# Side-chain swaps in a nanobody against an Actinomycetes helix-turn-helix protein

The target is a helix-turn-helix domain-containing protein from Actinomycetes.

Target sequence: MSTRFLTIADVAEQLQLSAQAVRALIRTGDLPAIQVGARKLWRIEDQALEDYIQRQLASTRAMVAAGWGEDEEP

Starting nanobody (VHH) sequence: EVKLVESGGGLVQPGGSLRLSCAASGFTLSQYLVGWYRQTPGKQRDLVADIMFGGRTHYGDSVKGRFTISRDNTKNTVYLQMNSLKPEDTAVYYCAAIRVFFAPHAYWGQGTQVTVSS

The predicted pose of the binder on its target:
């Protein structure tokens, strides 16, 4: 099993977010990332992204089960 | 303007099949987690199945092997194929489109009744 690192653009495409939103997730610690090289470019491990996705899906499913959004119009 | 419309509900005998559709207008489903939930009077909505925009699926334990969720982004529609229906599957089925990552929000449909009479 090989480790793959993603760029901010790669993550933005996978999550359907802007690059700015991905940077916000990194800044808050929600999405673990590292900086590499003298230019300190952000890189996100494949597994870190997968872990983030699974956490957000679990959280979303729990919120819906507790009644989130049931009384809004379509 | 923004709307989810469920269809395909109805009355069916035990062992029968139904296919529910959830069509979106005013927005595209391609960027949403789309799920089917069911509710009986006096109870919370239970997750039946959901599907991510990348195609990964999740099913409630009571429907695994009997129900199949699918997505057709060209028709802006998500389907729930329900096979081997049981009286316990009787409920109002709701479609939800949920933005999961960063600034989450949800759209819900009005629901479609499924009745499995024994």
């Amino acid at each position: 099993m090989s480790t793959r690192f993603l760029t901010i653009a790669d993550v933005a495409e996978q999550l359907q977010l802007s690059a700015q939103a991905v940077r916000a997730l990194i800044r808050t610690g929600d999405l673990p990332a590292i900086q590499v090289g003298a230019r300190k470019l952000w890189r996100i491990e494949d597994q870190a992204l997968e872990d983030y996705i699974q956490r957000q899906l679990a959280s979303t499913r729990a919120m819906v089960a507790a009644g989130w959004g049931e009384d809004e119009e379509p | 303007e923004v709307k989810l419309v469920e269809s395909g509900g109805g009355l069916v005998q035990p062992g029968g099949s139904l296919r529910l559709s959830c069509a979106a207008s005013g927005f595209t489903l391609s960027q949403y987690l789309v799920g089917w939930y069911r509710q009986t009077p006096g109870k919370q909505r239970d997750l039946v199945a959901d599907i991510m925009f990348g195609g990964r699926t999740h099913y409630g334990d009571s429907v695994k092997g009997r129900f199949t969720i699918s997505r057709d982004n060209t028709k802006n529609t998500v389907y729930l194929q329900m096979n081997s229906l049981k009286p316990e599957d009787t409920a109002v089925y709701y479609c939800a489109a949920i933005r999961v990552f960063f600034a989450p929000h949800a759209y819900w449909g009005q629901g479609t009744q499924v009745t499995v009479s024994s």

All structures and effects on binding described here are computed, not measured.

## CDR3 and the hydrophobic face of the target

The first mutant changes Phe101 to Leu in the binder's CDR3 (numbering is sequential along each chain), and it is predicted to bind more weakly than the start. Phe101 sits among target Leu15, Leu17, Tyr52, Ile53 and Gln56, whereas the leucine mutant cannot be placed reliably. Leucine is still hydrophobic, so this site probably needs the size or flat shape of the ring.

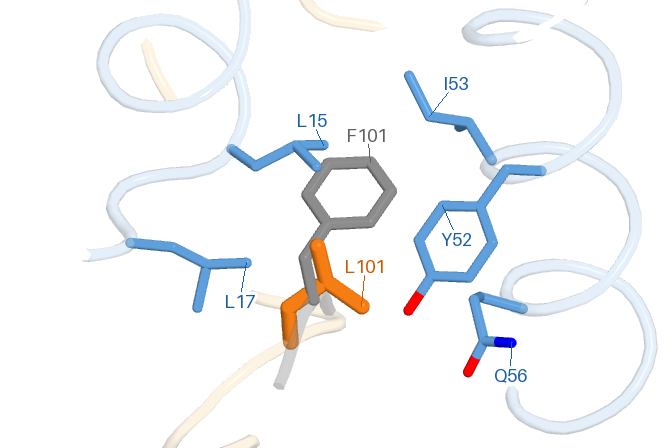
Phe101 to Leu, with the old side chain in gray, the new one in orange, and target Leu15, Leu17, Tyr52, Ile53 and Gln56 in blue. Dashes in these pictures mark polar contacts in a single prediction; the text follows the consensus of the predictions, so the two can differ.

Swapping the adjacent Val100 to Asn ranks worse than the start. The valine rests against Gln56, Leu57 and Thr60 on a target helix, and with asparagine the binding mode becomes uncertain. A polar amide here may have to shed water without finding hydrogen-bond partners in return.

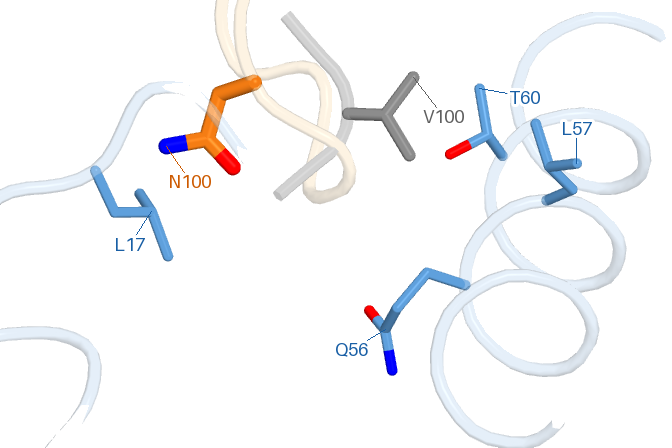
Val100 to Asn, shown with target Leu17, Gln56, Leu57 and Thr60.

A double mutant, Phe53 to Pro in CDR2 and Phe102 to Pro in CDR3, ranks worse. In the start, Phe53 touches target Leu15 and Gln16, while Phe102 covers target Leu17, Ala21 and Leu25. No dependable complex emerges for the mutant. Each proline removes an aromatic ring and restricts the backbone, but this comparison cannot separate their effects.

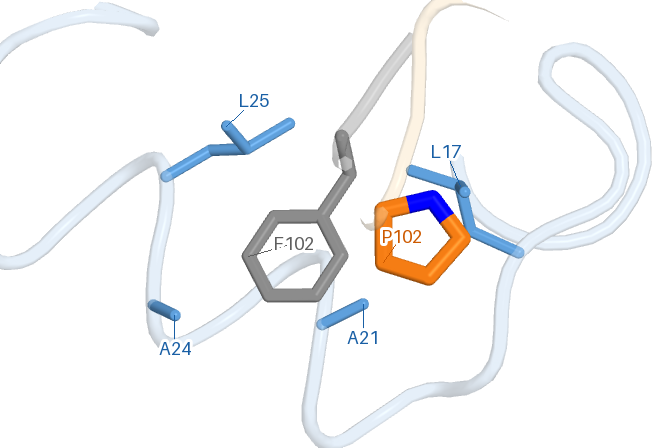
Phe102 to Pro, with the mutant laid onto the earlier design's pose beside target Leu17, Ala21, Ala24 and Leu25.

Changing His105 to Met in CDR3 leaves the ranking about the same. Either side chain only grazes target Trp68. Binder Val2 and Tyr107 gain contact with target Pro74, but to no evident benefit, and the start remains the running best.

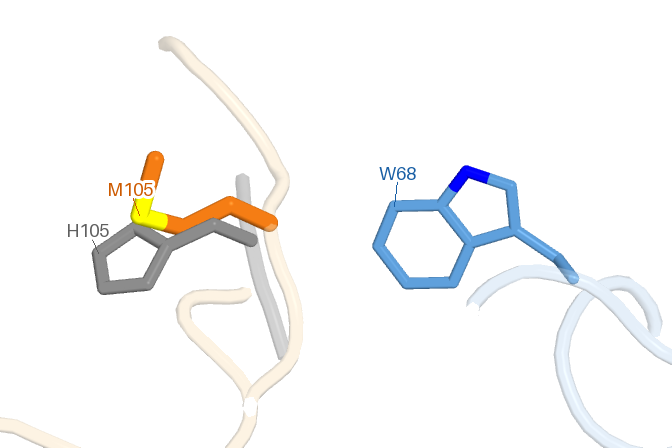
His105 to Met, shown with target Trp68.

## The target helix around Leu57 and Arg61

In CDR2, the swap of Asp50 to Glu gives a mutant predicted to bind more weakly. Asp50 forms a salt bridge with target Arg61, which also lies against binder Leu47 and His58. The glutamate mutant has no well-defined position on the target. Since the charge is preserved, the extra methylene may put the carboxylate out of place in a confined space.

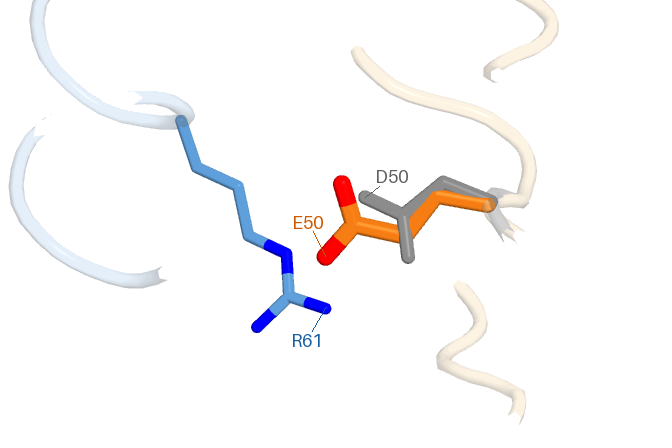
Asp50 to Glu, with the mutant overlaid on the earlier design's pose near target Arg61.

The CDR1 mutant Leu33 to Ser ranks worse. Leu33 makes a nonpolar contact with target Leu57, and the serine version yields no trustworthy arrangement of the chains. A short, polar side chain is probably a poor cover for the target's leucine.

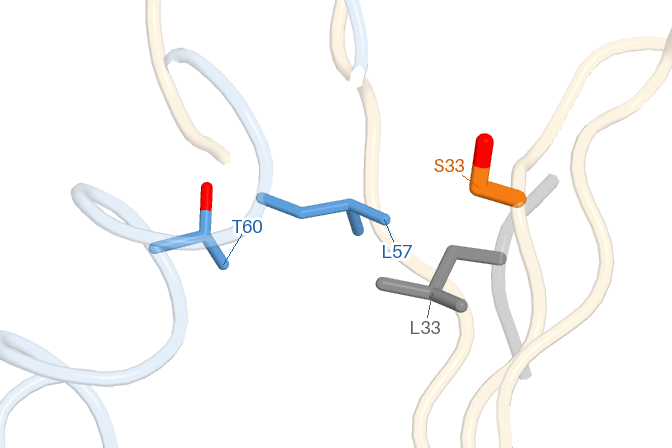
Leu33 to Ser, shown with target Leu57 and Thr60.

With Met52 to Leu in CDR2, the nanobody is predicted to bind more tightly, and this mutant becomes the running best. Both side chains lie against target Leu57, so the contacts alone do not explain the gain. The branched, less flexible leucine may fit more closely or give up less freedom on binding.

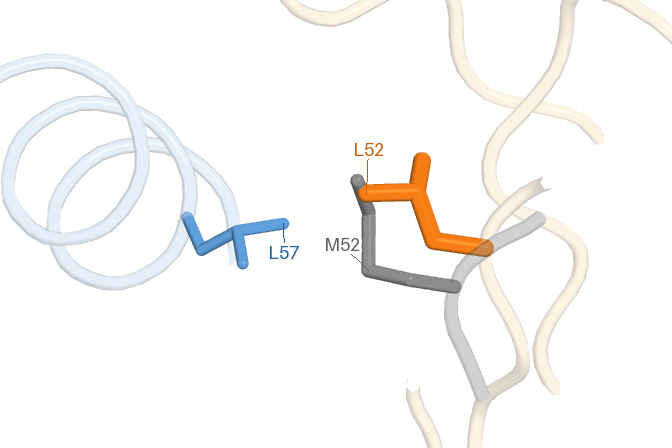
Met52 to Leu, shown with target Leu57.

## The hydrophobic face and the Arg61 salt bridge

Made alone on the Leu52 background, Phe102 to Pro ranks far worse. In the running best, this CDR3 ring spreads over target Leu17, Ala21, Ala24 and Leu25, but the proline mutant does not settle convincingly on the target. The swap is thus harmful even without a proline at binder position 53. Lost nonpolar surface, a distorted loop or both could be responsible.

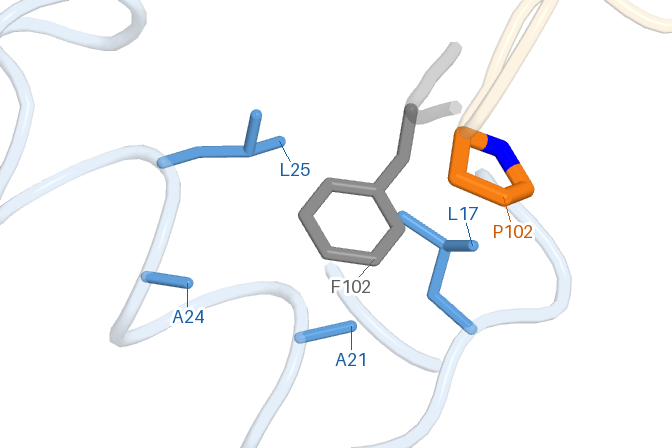
Phe102 to Pro, shown with target Leu17, Ala21, Ala24 and Leu25.

The Phe101 to Tyr mutant is predicted to bind far more weakly than the running best. Here the phenylalanine is surrounded by target Leu15, Tyr52, Ile53 and Gln56, and adding a hydroxyl leaves the complex poorly defined. Together with the leucine result, this suggests a snug site that favors a phenyl ring and has no room or partner for a polar tip.

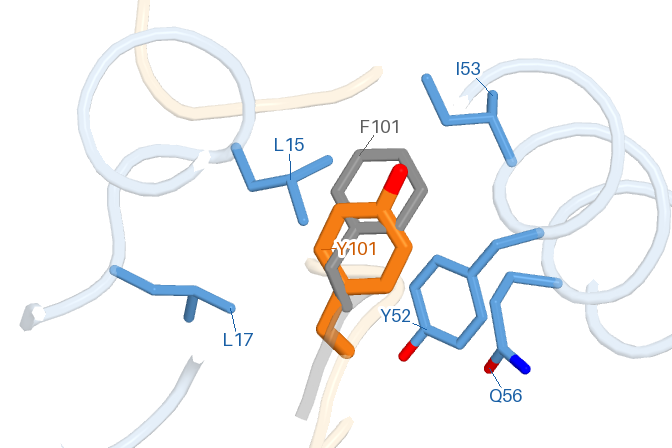
Phe101 to Tyr, shown with target Leu15, Leu17, Tyr52, Ile53 and Gln56.

Changing Asp50 to Tyr in CDR2 ranks worse. A neutral tyrosine cannot replace the salt bridge to target Arg61, and the mutant's placement is too uncertain to assign new contacts. Glutamate and tyrosine both fall short, which suggests that this position needs a side chain that is short as well as acidic.

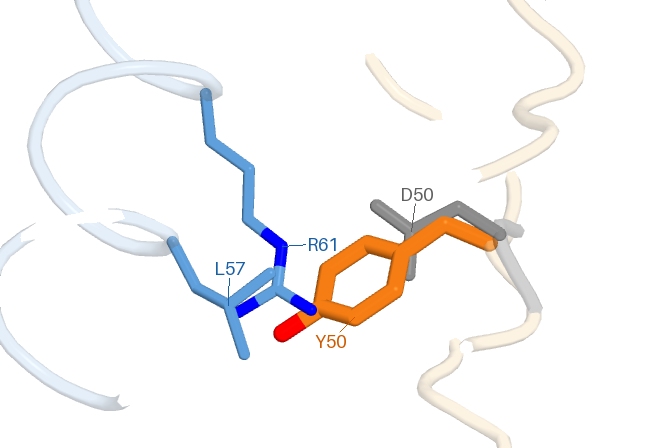
Asp50 to Tyr, with the mutant superimposed on the earlier design's pose beside target Leu57 and Arg61.

## The flanks near target Trp68 and Gln16

Swapping Pro104 to Lys in CDR3 ranks better. The proline contacts only target Trp68. Lysine keeps that contact, lies along target Met63 and forms hydrogen bonds to target Gln56 and Thr60. Its build plausibly suits this mixed surface, with a hydrocarbon stem for the nonpolar residues and an amine for the polar ones. Lys104 joins Leu52 in the running best.

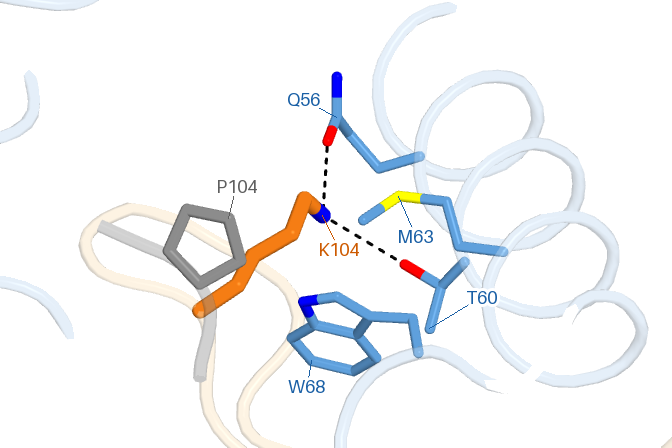
Pro104 to Lys, shown with target Gln56, Thr60, Met63 and Trp68.

A mutant combining Gln31 to Gly in CDR1 with Phe102 to Leu in CDR3 is predicted to bind more tightly, and both swaps are carried forward. Gln31 rests on target Gln16, which glycine hardly reaches. Leu102 retains the ring's contacts with target Leu17, Ala21 and Leu25, though not with Ala24.

Elsewhere, binder Arg99 gains a hydrogen bond to the backbone of target Leu15, binder Trp108 meets target Gly69, and binder Phe53 loses touch with target Gln16. The smaller residues may let the loops seat differently, but neither swap can be credited alone.

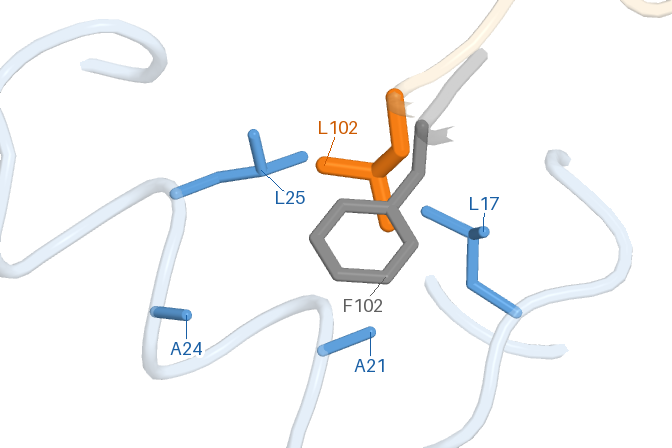
Phe102 to Leu, shown with target Leu17, Ala21, Ala24 and Leu25.

Against this new running best, Phe53 to Met in CDR2 ranks worse. The ring spans target Gln14, Leu15 and Ile53, whereas methionine lies against target Gln16 instead. The binder also loses the hydrogen bond from Arg99 to the target Leu15 backbone, along with the contacts of Val100 with target Thr60 and Trp108 with target Gly69. The rigid ring may therefore help seat the wider interface.

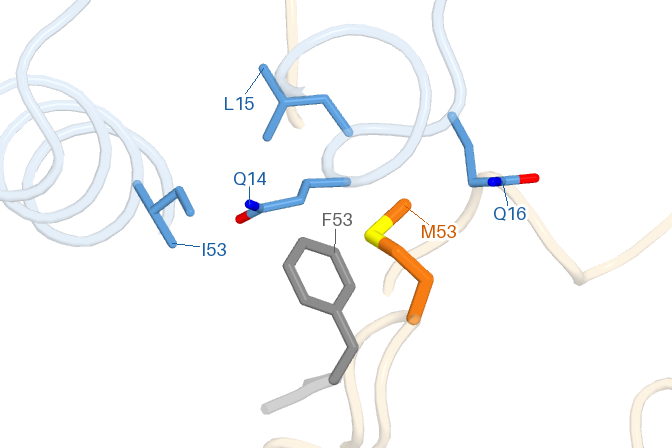
Phe53 to Met, shown with target Gln14, Leu15, Gln16 and Ile53.

The Lys104 to Arg swap leaves predicted binding essentially unchanged. Arginine preserves the contacts with target Met63 and Trp68 and the hydrogen bond to target Thr60, while exchanging target Gln56 for Ser59 as a partner. Either long side chain with a positively charged, hydrogen-bonding tip seems to serve. The running best keeps lysine.

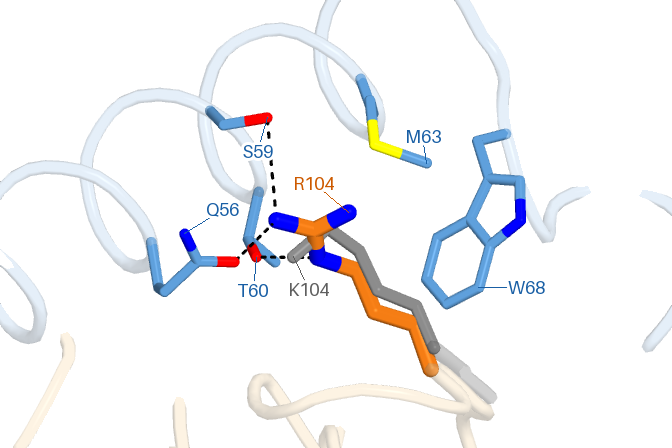
Lys104 to Arg, shown with target Gln56, Ser59, Thr60, Met63 and Trp68.

Changing Leu102 to Ser gives a mutant predicted to bind more weakly. Leucine covers target Leu17, Ala21 and Leu25, but serine only brushes Leu17 and Ala21. Binder Arg99 loses its hydrogen bond to the target Leu15 backbone, and binder Trp108 leaves target Gly69. Taken with the phenylalanine and proline versions, this points to a need for a sizeable hydrophobic side chain, though not necessarily an aromatic one.

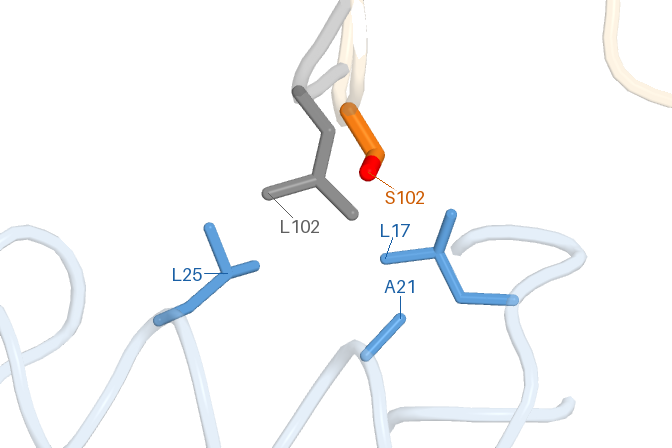
Leu102 to Ser, shown with target Leu17, Ala21 and Leu25.

## The rim and its polar contacts

The CDR3 mutant His105 to Phe ranks worse. Histidine makes glancing contact with target Trp68 and Glu72, and phenylalanine keeps only the light touch on Trp68. Such marginal contacts do not explain the result well. Methionine is tolerated here on the starting background, so the bulky, rigid phenyl ring is a likelier cause than loss of polarity alone.

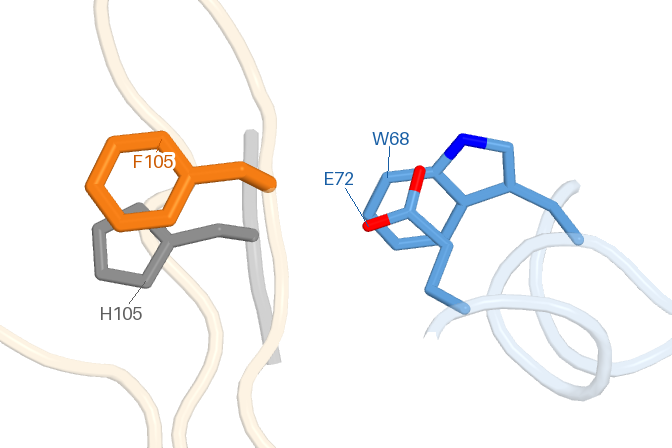
His105 to Phe, shown with target Trp68 and Glu72.

In CDR1, Gly31 to Thr ranks about level with the running best, which retains glycine. Threonine rests against target Gln16, where glycine makes little contact, while binder Phe53 loses its contact with target Gln14. These changes may offset each other, or both may matter little.

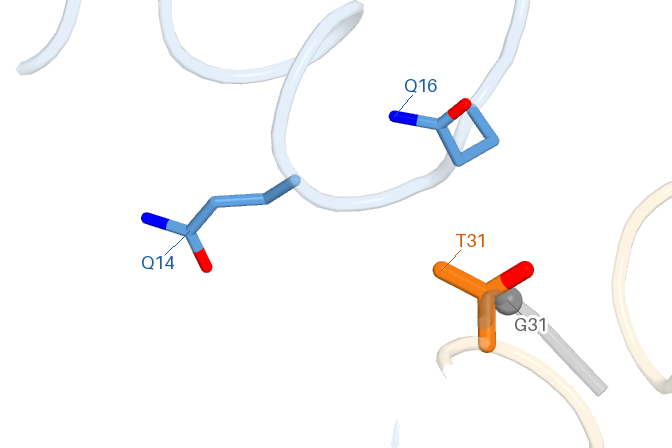
Gly31 to Thr, shown with target Gln14 and Gln16.

With Arg56 to Met in CDR2 and Arg99 to Met in CDR3 together, the nanobody is predicted to bind more weakly. Arg56 forms a salt bridge with target Glu50 and leans on target Ile53, and Met56 keeps only the nonpolar contact. Arg99 donates hydrogen bonds to the backbone of target Leu15 and Gln16, whereas Met99 finds no lasting partner. Losing the guanidinium groups is the likely cause, although the share of each swap is unknown. Both arginines are retained.

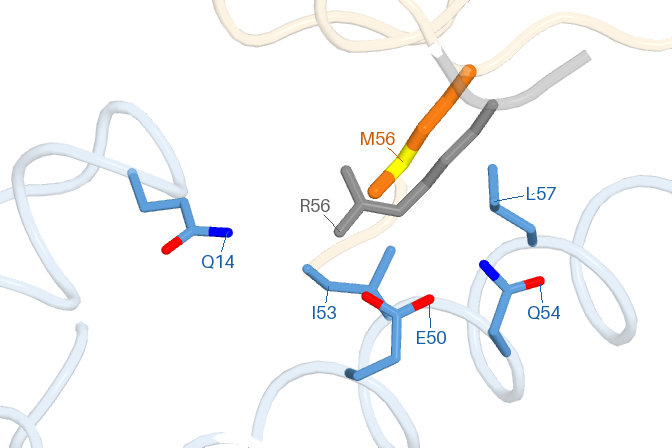
Arg56 to Met, shown with target Gln14, Glu50, Ile53, Gln54 and Leu57.

## The interface as a whole

The best design overall carries Gln31 to Gly, Met52 to Leu, Phe102 to Leu and Pro104 to Lys. It ranks far better than the start, and its interface is predicted with moderate confidence.

Final nanobody sequence: EVKLVESGGGLVQPGGSLRLSCAASGFTLSGYLVGWYRQTPGKQRDLVADILFGGRTHYGDSVKGRFTISRDNTKNTVYLQMNSLKPEDTAVYYCAAIRVFLAKHAYWGQGTQVTVSS

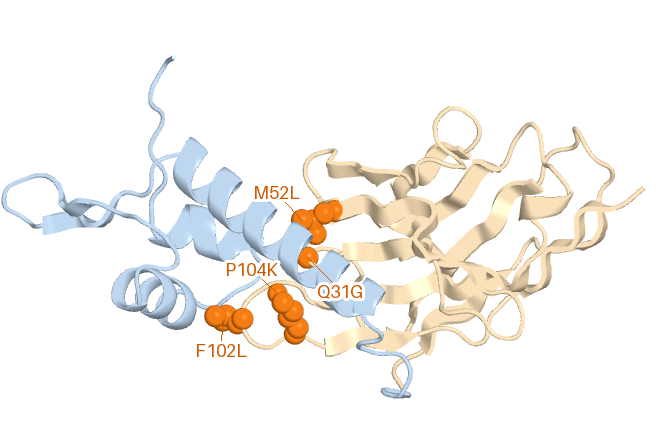
The whole final complex, with the target in pale blue, the binder in pale orange and the side chains that differ from the start as orange spheres.

The predictions favor a binder with closely fitted hydrophobic side chains at the center of the interface. Binder position 101 favors phenylalanine among target Leu15, Leu17, Tyr52, Ile53 and Gln56, with binder Phe53 and Val100 alongside. Position 102 calls for a substantial nonpolar residue, such as leucine, over target Leu17, Ala21 and Leu25. Leucines at binder positions 33 and 52 suit target Leu57.

Around this center, the favored polar groups are those with the reach to meet a specific partner. The short binder Asp50 pairs with target Arg61, and a long lysine or arginine at position 104 lies against target Met63 and Trp68 while hydrogen bonding to target Thr60. Binder Arg56 and Arg99, assessed only as a pair, engage target Glu50 and the backbone of target Leu15 and Gln16, respectively. Binder position 31 accepts glycine or threonine, and position 105 accepts histidine or methionine.

The predictions disfavor small polar residues at binder positions 33, 100 and 102, proline at 102, methionine at 53, phenylalanine at 105 and methionine in place of both interface arginines. Even conservative swaps are disfavored where the fit appears closest: neither leucine nor tyrosine stands in for Phe101, and glutamate does not stand in for Asp50.